Minibinder design against the addiction module toxin RelE

The starting design is a 91-residue minibinder that sits with its first strand along an exposed strand of RelE, a toxin from unclassified Candidatus Omnitrophota. All structures and binding outcomes here are computer predictions, not measurements.

Target sequence: MYNLEISPSAFKYLEQLTKKHKNVADRIAYSLDRLRTEPLMGKKLMGELKGLRSLRVGDYRVIYCVVARKILIQVIKIGHRREIYT

Starting binder sequence: MKRTLRGRILARLRRDPETDELEVLARFYREDGPRLARVPMSKEDYAALRAEEPVILRDATVTFLGDDDETIEVKAWRAYIEDGELVLEEL

Here is the predicted structure of the unmutated complex.
């Protein structure tokens, strides 16, 4: 089982979602819990984002990387699909 | 009358380089459904819990996420892992 670490910006976004769209925030939290046992479930990203993965949760995306030698997942960014790559 | 929280550790929050404090994001089971919360602890206590060793978390205010900004302030929690879940029992 992998440990998760969340960046300050990703946490701020999740915190805002908890206030504005609680059911979406809950789905994202559930999906983060799943990543701990299924670290590779997100799709690999290419180009400038090579080495990162994107987990789809409805219209939202969780950008993360897997640091296998540390058994660690680093959540880099959480955002809406229209905004996440900007 | 003593409060107990049970849930799952989801993540360690990446600490600010300017602080020594570590926060854990947890998903606690509540009567109105699961709720996300921040739990402060030292790096040593976090490591002990991950090794399934019980710890005492002193002055660790649990802060729930959401529009009500609910907190639970206690002098100390007895914290341990049971069946893969984090348990906080008020002392």
């Amino acid at each position: 089982m992998y440990n998760l670490e969340i960046s300050p910006s990703a946490f701020k976004y999740l915190e805002q979602l908890t206030k504005k769209h609680k059911n979406v925030a809950d789905r994202i939290a559930y999906s983060l819990d799943r990543l701990r046992t299924e670290p590779l479930m997100g799709k690999k990203l290419m180009g400038e984002l090579k080495g990162l993965r994107s987990l789809r949760v409805g219209d939202y995306r969780v950008i993360y990387c897997v640091v296998a030698r540390k058994i660690l997942i680093q959540v880099i960014k959480i955002g809406h699909r229209r905004e996440i790559y900007t | 009358m003593k409060r107990t929280l049970r849930g799952r550790i989801l993540a360690r929050l990446r600490r600010d380089p300017e602080t020594d404090e570590l926060e854990v994001l947890a998903r606690f089971y509540r009567e109105d459904g699961p709720r996300l919360a921040r739990v402060p602890m030292s790096k040593e206590d976090y490591a002990a819990l991950r090794a399934e060793e019980p710890v005492i978390l002193r002055d660790a205010t649990v802060t729930f996420l959401g529009d009500d900004d609910e907190t639970i302030e206690v002098k100390a929690w007895r914290a341990y892992i049971e069946d893969g879940e984090l348990v906080l029992e008020e002392l």

The binder's R12 and R14 make backbone hydrogen bonds to the target's strand (L4 and I6 for R12, I6 for R14), while its R8 and R12 form salt bridges with target D33 and E5, respectively. Binder L10, L13, L36, R38 and L65 rest on the target's helices. Each mutant carries one change to the template, meaning the best binder so far.

1. Checked in silico, L25N looks like a large downgrade. L25, on the binder's second strand, only grazes target I6, F11 and L14, and the mutant has no reliable pose. A polar amide may be costly beside this hydrophobic patch, or may disturb the binder's own packing.

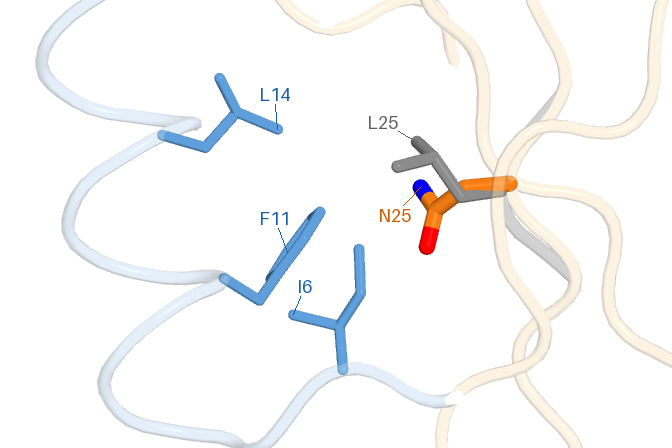
L25N laid onto the template's pose near target I6, F11 and L14, with the old side chain gray, the new one orange and target residues blue. Dashes in these pictures mark polar contacts in a single prediction; the text counts only contacts that most of the models share.

2. The G66E mutant's predicted affinity sinks far below the template's. The loop glycine lies lightly against target T18 and K19. Glutamate might seem a partner for that lysine, but no convincing complex emerges, perhaps because the loop needs glycine's small size or backbone freedom.

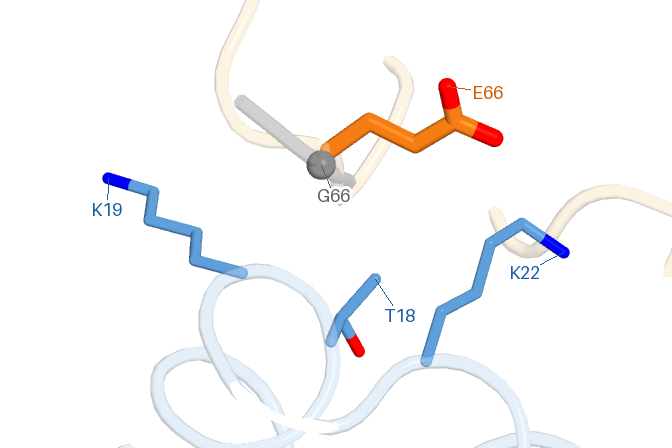
G66E laid onto the template's pose near target T18, K19 and K22.

3. L36F leaves the binder's predicted hold on the target much looser. From the third strand, the leucine fits against target L14 and A29. With phenylalanine the placement becomes uncertain, which suggests too little room for a rigid ring.

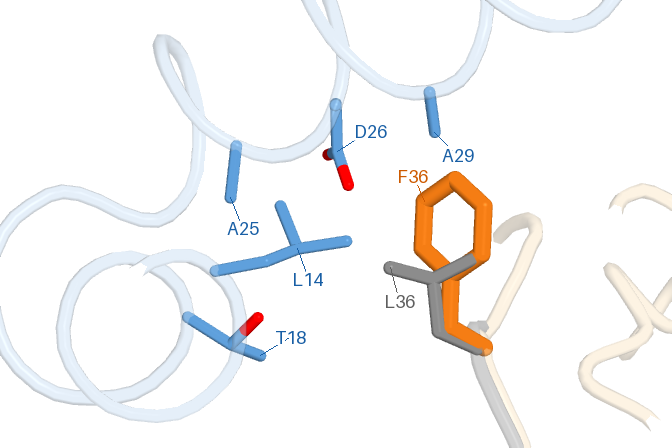
L36F laid onto the template's pose near target L14, T18, A25, D26 and A29.

4. Following L13N, the modelled complex is less stable. This first-strand leucine covers target F11, and the mutant does not settle into a dependable pose. Asparagine is probably too short and polar to cover the ring.

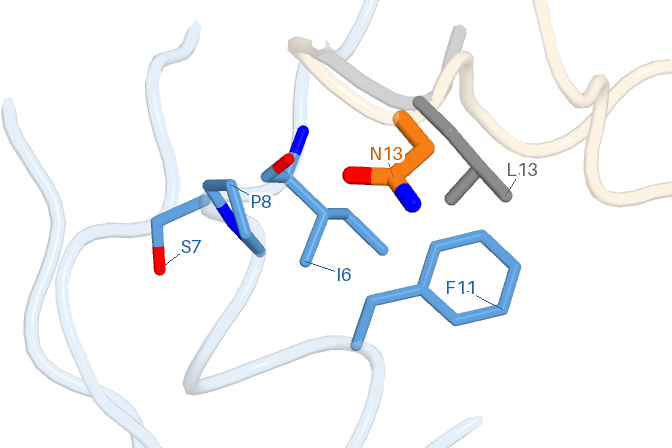
L13N with target I6, S7, P8 and F11.

5. R12F looks like a large upgrade in silico. The salt bridge to target E5 goes, but phenylalanine keeps the backbone bonds to target L4 and I6 and lies across N3, L4, E5 and L72. Binder L13 gains contact with target I6 and P8, and binder Y46 hydrogen-bonds to target N3, while R14 loses its packing on target E5 and its backbone bond. Covering the strand's face appears to be worth more than the exposed charge pair. This mutant becomes the template.

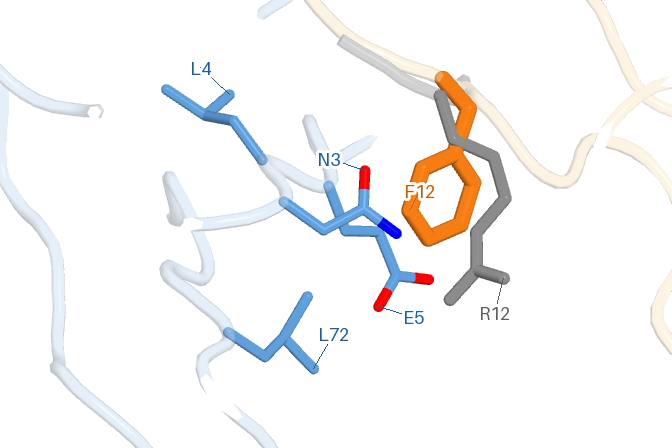
R12F with target N3, L4, E5 and L72.

6. With A11G, affinity is predicted to fall well below the template's. The alanine nestles against target L4 and I6, whereas glycine hardly reaches L4. Binder L25 picks up target I6, but L13 loses it, and binder L65 leaves target F11. The methyl group likely fills a small gap, and glycine may also loosen the pairing strand.

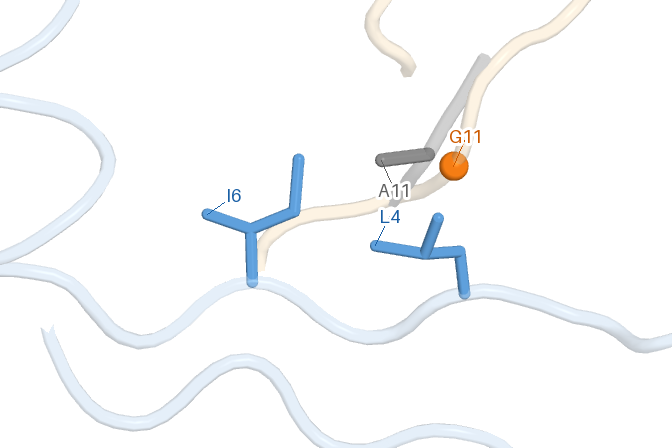
A11G with target L4 and I6.

7. L13R leaves the computed hold about as it was. Arginine still lies on target I6 and F11, though no longer on P8. Binder R38 gains a salt bridge to target E15, and L65 loses target F11. Arginine's long hydrocarbon stem can presumably stand in for leucine where asparagine cannot. The template keeps L13.

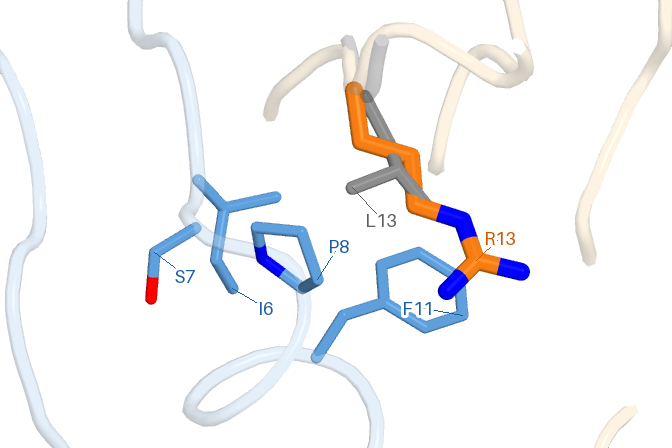
L13R with target I6, S7, P8 and F11.

8. After A76G, the complex is predicted to be less stable. Neither residue at this fifth-strand position has lasting contact with the target, so contacts do not explain the loss. Glycine may weaken the binder's own sheet.

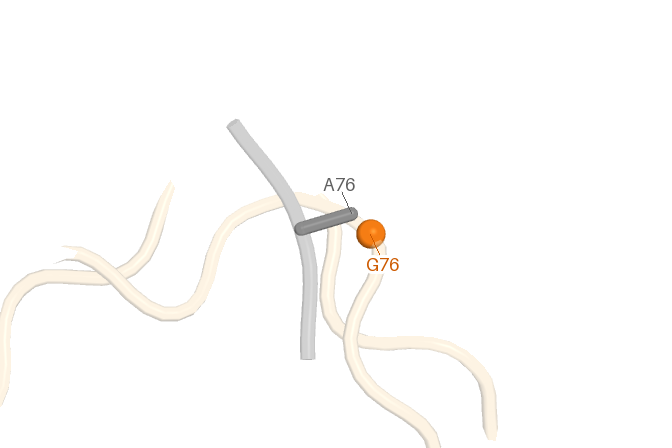
A76G, with no target residue close enough to be drawn.

9. In silico, P34K comes out as a major downgrade. Both proline and lysine, in the third strand, just brush target K22. Binder R38 and D69 gain salt bridges to target E15 and K19, respectively, while L65 loses target F11. Possible causes are the loss of proline's backbone constraint and a positive charge placed near the target's lysine.

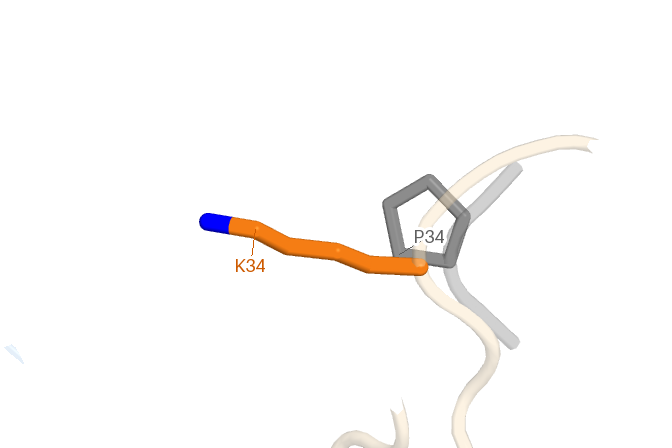
P34K, with no target residue close enough to be drawn.

10. The R14A mutant's affinity probably drops far below the template's. In the current template this loop arginine only skims target E5 and P8. Alanine makes no steady contact, and binder P34 gains a backbone hydrogen bond to target K22. These small differences do not account for so large a loss.

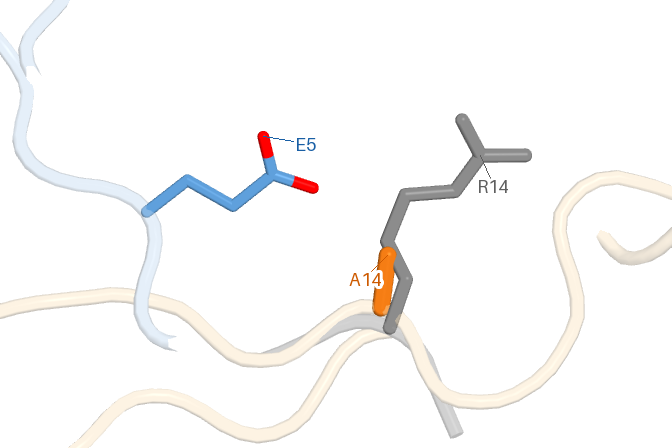
R14A with target E5.

11. F12H makes the modelled hold much looser. Phenylalanine spans target N3, L4, E5 and L72, but histidine yields no trustworthy pose. A ring alone is evidently not enough: the smaller, more polar histidine may offer neither phenylalanine's hydrophobic cover nor arginine's salt bridge.

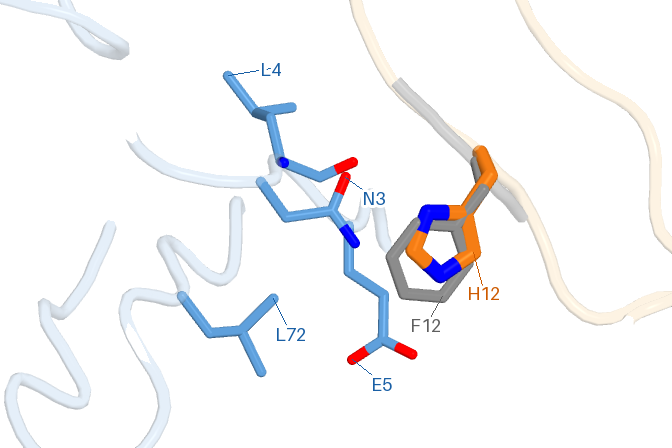
F12H with target N3, L4, E5 and L72.

12. Following R14G, the predicted complex is far less stable. The arginine's light contact with target E5 and P8 gives way to an uncertain placement of the binder. Together with R14A, this suggests the side chain matters, perhaps through attraction to target E5 or by shaping its own loop.

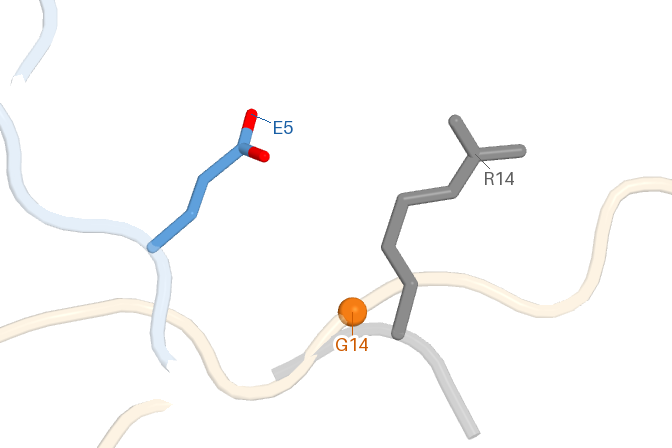
R14G with target E5.

13. R50L looks like an upgrade in the calculation. The arginine, on the binder's first helix, rests on target N3 but brings its positive charge close to target R36. Leucine scarcely meets N3, so the gain probably reflects relief of repulsion rather than new packing. The change joins R12F in the template.

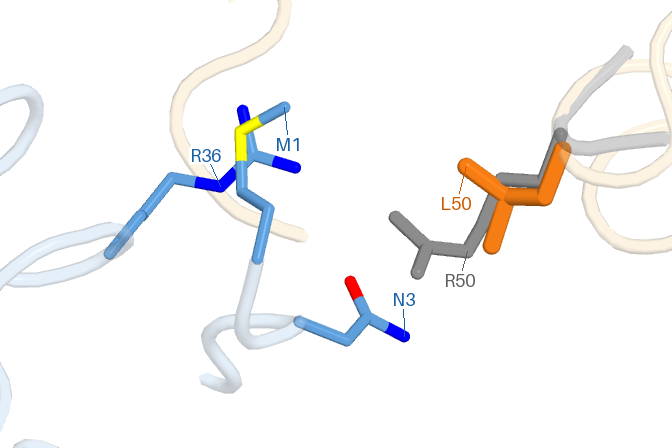
R50L with target M1, N3 and R36.

14. The L65F mutant's expected affinity rises above the template's. The loop leucine lies on target F11, E15 and T18, and phenylalanine keeps these contacts while also reaching L14. This stretch of helix seems to have room for a broader hydrophobic side chain. The change is carried forward.

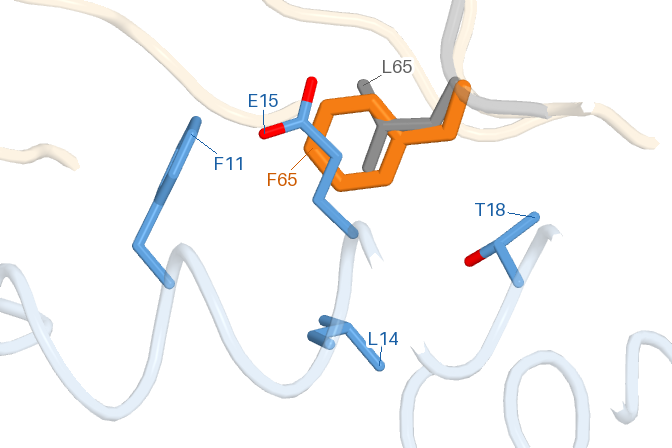
L65F with target F11, L14, E15 and T18.

15. L10V leaves the predicted hold essentially unchanged. In the first strand, leucine contacts target A29 and D33, and valine contacts A29 and L32. Binder R27 gains a salt bridge to target D26 and P34 settles against that residue, but binder R35 comes near the like charge of target K22. These shifts may offset one another, and the template keeps L10.

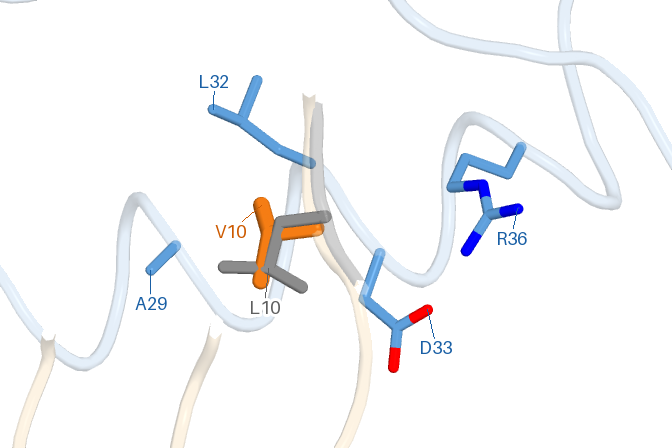
L10V with target A29, L32, D33 and R36.

16. Following I9L, the modelled complex is about equally stable. Both residues hydrogen-bond to target R36 through the first strand's backbone, so swapping similar side chains would be expected to matter little. The template keeps I9.

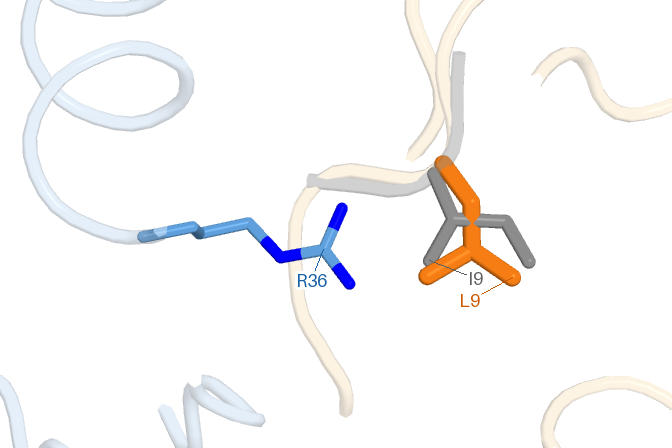
I9L with target R36.

The best design overall carries R12F, R50L and L65F. It is predicted to bind far better than the starting design, and its interface is modelled with confidence.

Final binder sequence: MKRTLRGRILAFLRRDPETDELEVLARFYREDGPRLARVPMSKEDYAALLAEEPVILRDATVTFFGDDDETIEVKAWRAYIEDGELVLEEL

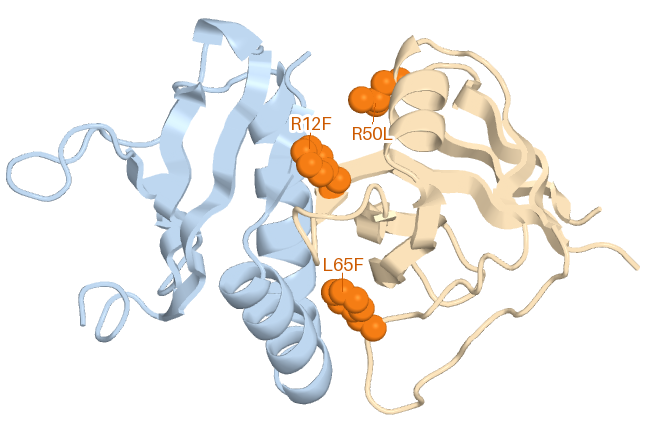
The whole final complex, with the target pale blue, the binder pale orange and side chains that differ from the start as orange spheres.

For this target, the predictions favor a binder strand that pairs with the backbone of target L4 and I6, with alanine at binder position 11 and phenylalanine at 12 to cover the strand as far as target L72. Around target F11 and L14 they favor hydrophobic cover: leucine at binder positions 25 and 36, phenylalanine at 65, and leucine or the long stem of arginine at 13. Binder position 10 accepts leucine or valine against target A29, and position 9 accepts isoleucine or leucine. Binder R8 keeps its salt bridge to target D33, while position 50, near target R36, does better with leucine than with a positive charge.

The predictions disfavor short polar side chains at binder positions 13 and 25, histidine at 12, a bulky ring at 36, and glycine at 11 or 76. They also favor leaving binder R14, P34 and G66 in place, even though these make little side-chain contact with the target.